Designing a nanobody against a PilZ domain-containing protein

The target is a PilZ domain-containing protein from Pseudomonadota: MPAAKVASYVRRQPRWECDVEVVVEDDCGRELMGRVANMSDGGFMAECEEKVRLGSIVEVRVPGRGRLRAEVRWVLGWRFGAMILSETPEG

The starting nanobody, numbered sequentially rather than by an antibody scheme, is: QVQLQESGGGLVQPGGSLRLSCAASGSSVSSAFVGWYRQAPGKQREPVAISLTASQTYYAEPVKGRFTISRDNAQNKVYLQMNSLKPEDTAVYYCWLFQGWRDPASWGQGTQVTVSS

Co-folded model of the target and the binder:
Amino acid sequence: MPAAKVASYVRRQPRWECDVEVVVEDDCGRELMGRVANMSDGGFMAECEEKVRLGSIVEVRVPGRGRLRAEVRWVLGWRFGAMILSETPEG
Amino acid sequence: QVQLQESGGGLVQPGGSLRLSCAASGSSVSSAFVGWYRQAPGKQREPVAISLTASQTYYAEPVKGRFTISRDNAQNKVYLQMNSLKPEDTAVYYCWLFQGWRDPASWGQGTQVTVSS
């Protein structure tokens, strides 16, 4: 590796369009109805019935997949994009 | 290093149109999320339009139906077509590029749009 390089990226994340109803738990513990419309291995875009706070940590329950813990990286109205921090599969 | 340069701002009457352009270097707009934010005097910078892919494009409610974001991948540019402009659209408009979830977003220097009679 180059000596001055900082490897800070998670790359090659294919994105896919989707339409999955989810429950979003915001940083205040409110459970909000939401919908994930775009997902990749590193992050997702969702719509939510209430505005989520930029920079906050949310937990998203995705049917058939589990719980995603994510950091909100951008907000546009009721839409937000978030970086996936961890995933707890449903067993 | 990503650099973004906006152009196309100016003074326009209510009901008029402007097209903003953003030239990107150091990153490909085809592989990034791109967008436009604006900041009016005394207000926080707010998103106006965000494009995740060519088919997944989202707009702030006050601009829906009037503004259109688009890309020119060959020229590595992002555009914002602004129609039916209103005085409340007066702001500095910033190009935004988000190339990875773990990277800070890149911003242009801004271009002033003034809507006044």

All structures and binding effects described here are computed predictions, not experimental measurements.

Trial 1 makes two mutations in the binder's CDR2 loop, Q56E and Y58D, and ranks lower than the starting design. Originally, Gln56 lies against the target's Glu17 and hydrogen-bonds to its Asn38, while Tyr58 rests on the target's Met45 and Arg79. The variant cannot be placed reliably, so its contacts are unknown. Losing an aromatic ring and bringing negative charge near Glu17 are both plausible costs.

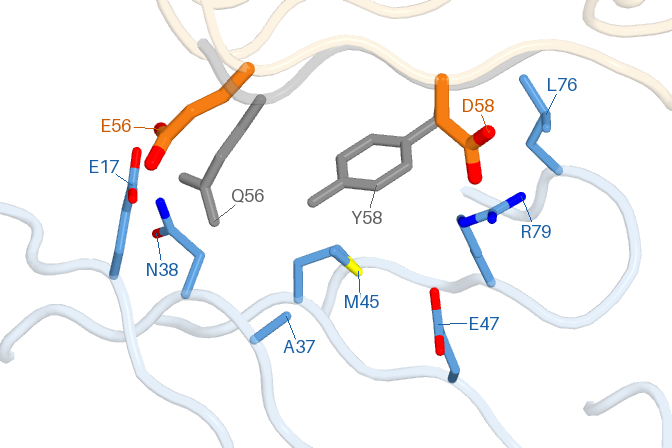
Q56E and Y58D, laid onto the earlier pose near target Glu17, Asn38, Met45 and Arg79, with old side chains gray, new ones orange and target residues blue. These views use one predicted model apiece and draw its polar contacts as dashes; only those that persist from model to model count as bonds in the text.

Trial 2 tests Q56E alone, which is also expected to hurt. Again no dependable complex emerges. Glutamate has nearly the shape of glutamine, but it lacks the amide's hydrogen-bond donor and may be repelled by the target's Glu17.

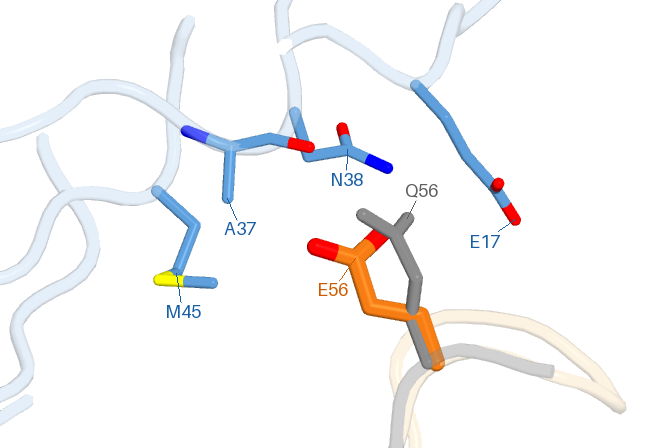
Q56E, laid onto the earlier pose, with target Glu17, Ala37, Asn38 and Met45.

Trial 3 pairs S55L with R102Y and is disfavored by the calculation. In the starting binder, Ser55 in CDR2 grazes the target's Glu17, and Arg102 in CDR3 leans on its Met83. Both replacements are more hydrophobic, but without a trustworthy model of the bound variant, neither can be singled out.

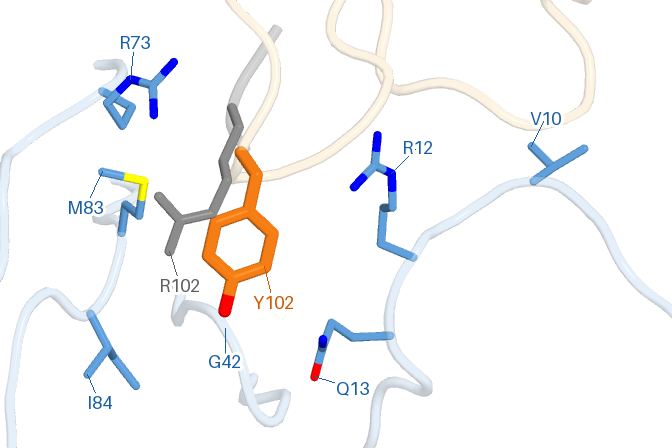
R102Y, with target residues including Arg12, Arg73, Met83 and Ile84.

In trial 4, Y58H is predicted to weaken binding. The binder's placement becomes uncertain. Histidine keeps a ring at this position, but a smaller, more polar one, which probably covers the target's Met45 and Arg79 less well than tyrosine does.

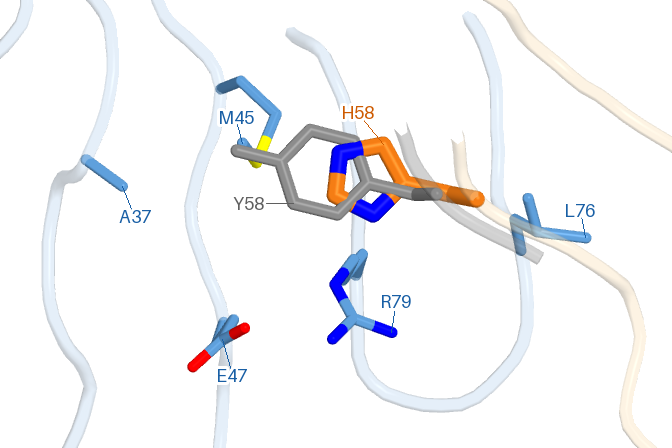
Y58H, with target residues including Met45, Leu76 and Arg79.

Trial 5 combines L52F and S55I, and it ranks lower, leaving the starting design as the incumbent, the best so far. The binder's Leu52, in CDR2, sits among the target's Asn38, Met45 and Trp74. A rigid phenyl ring may crowd that space, or isoleucine at 55 may be a poor neighbor for the target's charged Glu17. The variant has no reliable bound structure to settle the matter.

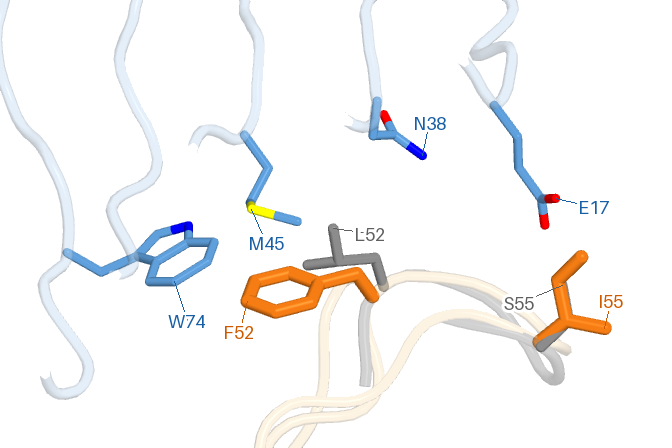
L52F and S55I, laid onto the earlier pose, with target Glu17, Asn38, Met45 and Trp74.

Trial 6 combines L52V and F98M, and it ranks far higher, becoming the incumbent. Val52 keeps leucine's contact with the target's Trp74 but gives up those with Asn38 and Met45. In CDR3, Met98 lies against the target's Arg73, as Phe98 did. The contacts alone do not explain so large a gain. A shorter side chain at 52 and a more flexible one at 98 may let the surfaces fit more easily, but the credit belongs to the pair.

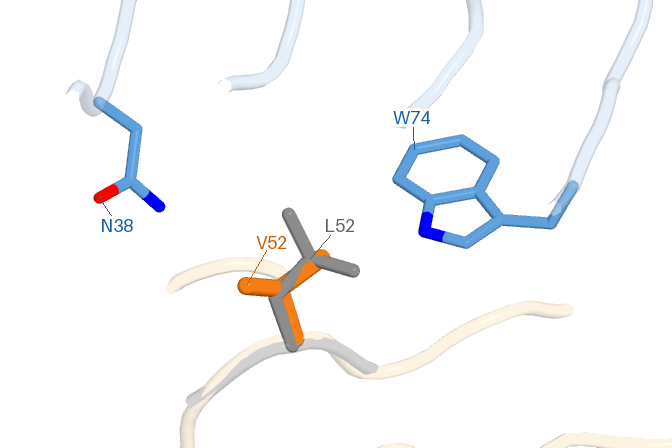
L52V, with the old binder laid onto the new pose beside target Asn38 and Trp74.

In trial 7, Y58F is predicted to strengthen binding and is carried forward. Phe58 covers the same target residues as tyrosine, Met45 and Arg79. Only the hydroxyl is gone, and it had no modelled hydrogen bond to the target. A polar group that sheds water without gaining a partner is costly, which may be why the plain ring does better.

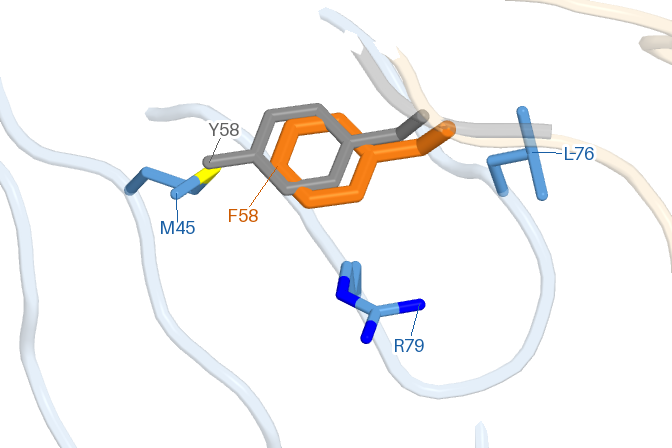
Y58F, with target Met45, Leu76 and Arg79.

Trial 8 introduces F58H, R102G and A105I, which together are expected to hurt. His58 stays on the target's Met45 and Arg79 and adds a hydrogen bond to the latter. The incumbent's Arg102 rests on target Met83 and hydrogen-bonds to the backbone of Ile84, whereas glycine only skims Arg73 and Met83. Ile105, like alanine before it, hardly reaches the target's Arg73. The new hydrogen bond apparently cannot offset the other changes.

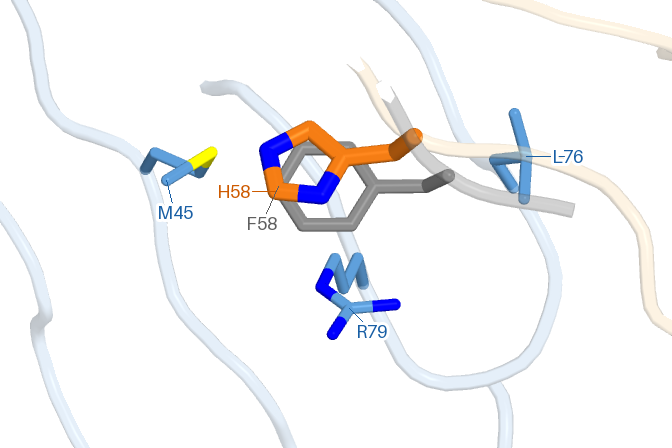
F58H, with target Met45, Leu76 and Arg79.

Trial 9 introduces F33T, Q99E and A105D, which together are expected to help, and all three enter the incumbent. In CDR3, Asp105 turns alanine's marginal contact with the target's Arg73 into a salt bridge, while position 99 has no lasting target contact before or after. In CDR1, Phe33 brushed the target's Arg15 and Trp74, and Thr33 brushes only Trp74. The binder's unchanged Trp101 also gains a hydrogen bond to target Ser40. The charge pairing is the most obvious explanation, though this trial does not isolate it.

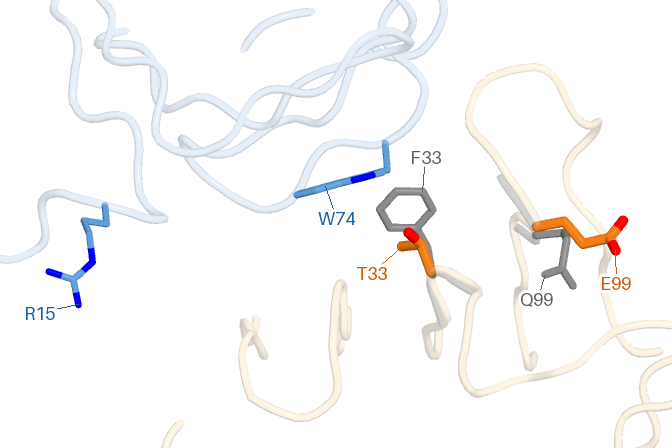
F33T and Q99E, with target Arg15 and Trp74.

Trial 10, G100L in CDR3, ranks lower than the incumbent. Gly100 scarcely meets the target's Arg73, whereas leucine reaches across to its Arg11, Arg12 and Gln13. The binder's Thr33 also gains a hydrogen bond to target Arg15, and Val52 picks up target Asn38 and Met45. These added contacts do not account for the drop. Glycine allows backbone shapes that other residues resist, and the loop may need that freedom next to Trp101.

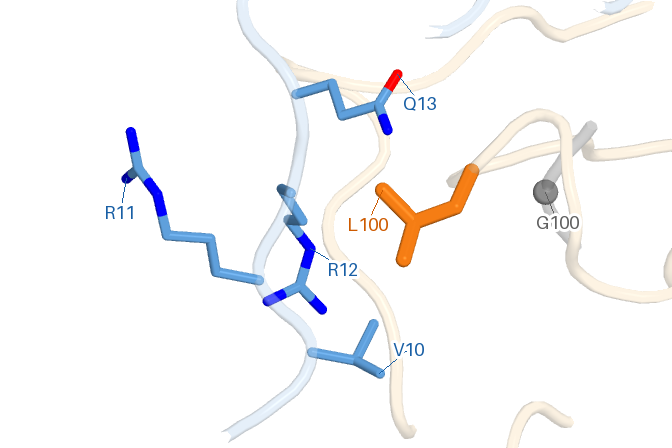
G100L, with target Val10, Arg11, Arg12 and Gln13.

Trial 11 joins V52G to D103Y, and the calculation strongly disfavors it. In the incumbent, Val52 sits against the target's Trp74, and Asp103 makes a backbone hydrogen bond to its Arg73. No credible bound arrangement is found for the variant. Removing valine's side chain could leave a gap beside Trp74, although the bulky tyrosine may also contribute.

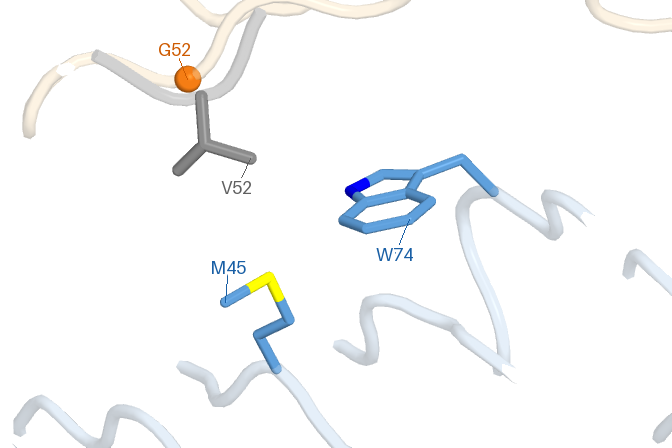
V52G, laid onto the earlier pose, with target Met45 and Trp74.

Trial 12 makes F58H and D105I and is predicted to weaken binding greatly. His58 again keeps the ring's contacts and hydrogen-bonds to the target's Arg79, but Ile105 trades the salt bridge with target Arg73 for a glancing touch. The fall is larger than in trial 8, where the same two residues were introduced with no such bridge to lose. This suggests that the charge pair matters.

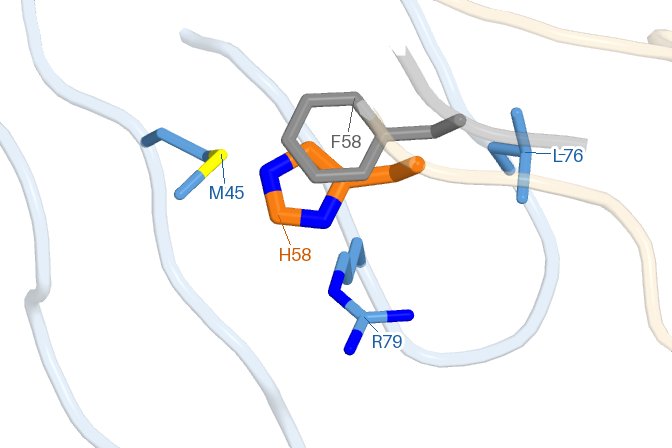
F58H, shown beside target Met45, Leu76 and Arg79.

With R102Q, P104E and D105N, all in CDR3, trial 13 ranks lower. Gln102 stays on the target's Met83 but exchanges the hydrogen bond to Ile84 for one to Arg11. Position 104 remains at the fringe of target Arg73, and Asn105 offers that arginine a neutral hydrogen bond in place of the salt bridge. The binder's Thr33 gains a hydrogen bond to target Arg15. The new bonds may be worth less than the old, and losing proline may loosen the loop.

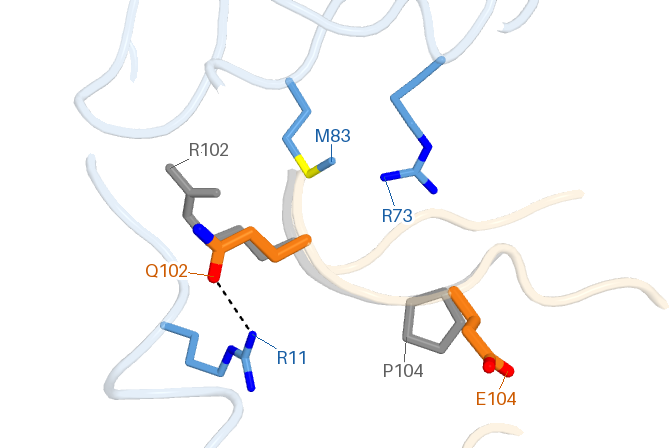
R102Q and P104E, with the old binder laid onto the new pose near target Arg11, Arg73 and Met83.

Trial 14, D103H, leaves the ranking essentially unchanged, so the incumbent keeps aspartate. Both residues make the same backbone hydrogen bond to the target's Arg73. A main-chain interaction can survive a change of side chain, which probably explains the tolerance. It also hints, without proof, that V52G was the more damaging mutation in trial 11.

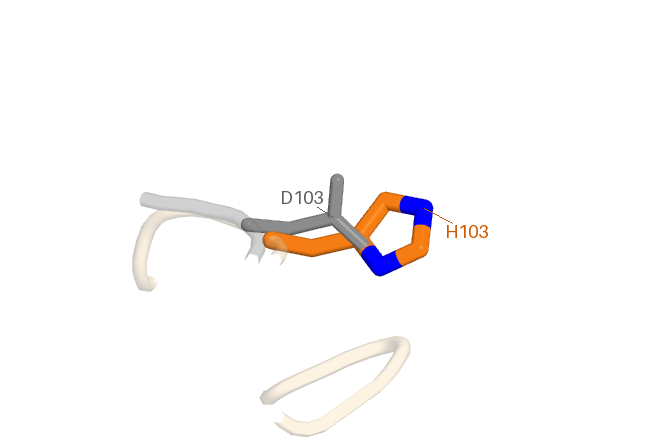
D103H, with no target residue near enough to be drawn.

Trial 15 brings together T33H, F58W and P104S and is expected to hurt badly. In the incumbent, Thr33 and Pro104 make only faint contact with the target's Trp74 and Arg73, respectively, while Phe58 lies on its Met45 and Arg79. The variant's position on the target is unresolved. Tryptophan may be too large for the site, but added bulk at 33 or a less rigid CDR3 could also be responsible.

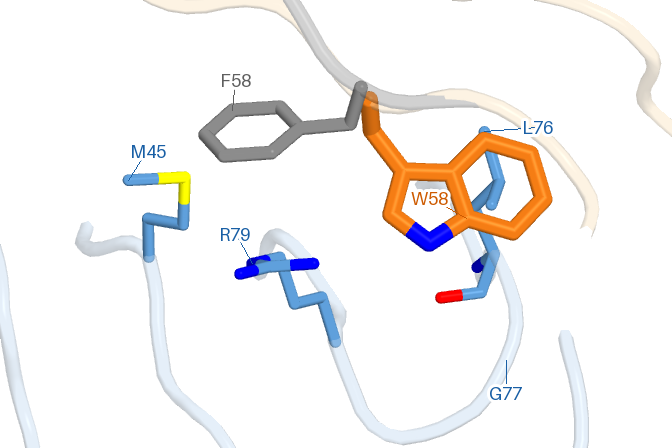
F58W, laid onto the earlier pose, with target Met45, Leu76, Gly77 and Arg79.

Trial 16, F58H with R102G, is disfavored by the calculation. As in trial 8, His58 adds a hydrogen bond to the target's Arg79, while Gly102 loses the bond to its Ile84 and most of the contact with Met83. Trial 12 shares F58H and the same incumbent yet falls further, suggesting that D105I costs more than R102G.

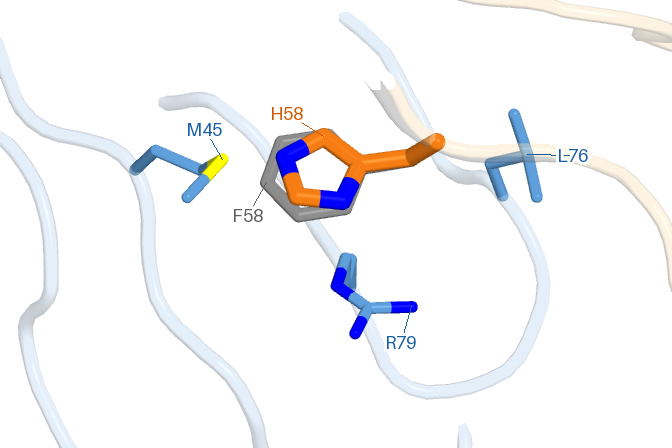
F58H, with the old binder laid onto the new pose beside target Met45, Leu76 and Arg79.

In trial 17, Y59F and G100E are predicted to weaken binding. Position 59, in CDR2, only grazes the target's Leu76 with either ring. Glu100 keeps glycine's slight contact with target Arg73 and adds another with Gln13, but forms no salt bridge. The contacts explain little, though the result fits the idea from trial 10 that the loop prefers glycine here.

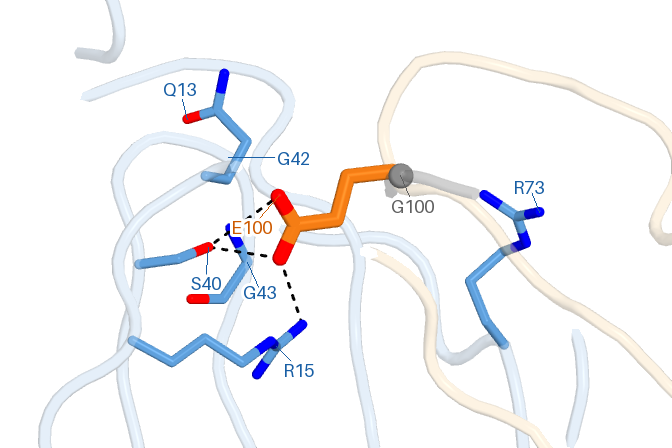
G100E, with the old binder laid onto the new pose near target Gln13, Arg15, Ser40 and Arg73.

The best design overall is the one from trial 9, which carries F33T, L52V, Y58F, F98M, Q99E and A105D. It ranks far higher than the start, and its interface is predicted with confidence. Its sequence is: QVQLQESGGGLVQPGGSLRLSCAASGSSVSSATVGWYRQAPGKQREPVAISVTASQTFYAEPVKGRFTISRDNAQNKVYLQMNSLKPEDTAVYYCWLMEGWRDPDSWGQGTQVTVSS

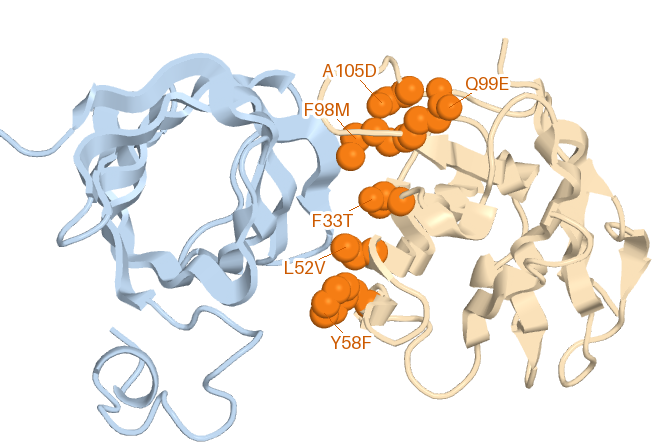
The whole final complex, with the target pale blue, the binder pale orange and side chains that differ from the start as orange spheres.

The predictions favor a binder that covers the target's strands with well-fitted hydrophobic side chains. The binder's Ile50, Val52 and Trp96 gather around target Trp74, and its Pro47 and Ile50 cover Leu76. A compact valine is favored at 52, where designs with phenylalanine or glycine, each alongside another mutation, rank lower. At 58, over the target's Met45 and Arg79, phenylalanine is preferred to tyrosine, and tyrosine to histidine. At 56, a neutral amide that hydrogen-bonds to target Asn38 is preferred to an acid.

In CDR3, the favored arrangement surrounds the target's Arg73 with Met98 and Trp101, a backbone hydrogen bond from position 103, and a negative charge at 105. Trp101, never mutated here, also spans the target surface around Gly42 to Phe44 and Gly81 to Met83. Arginine appears to suit position 102, where it reaches both target Met83 and the Ile84 backbone. The calculations argue against replacing Gly100, stripping the side chains from 52 or 102, or giving up the salt bridge at 105, even when the variant gains contacts elsewhere.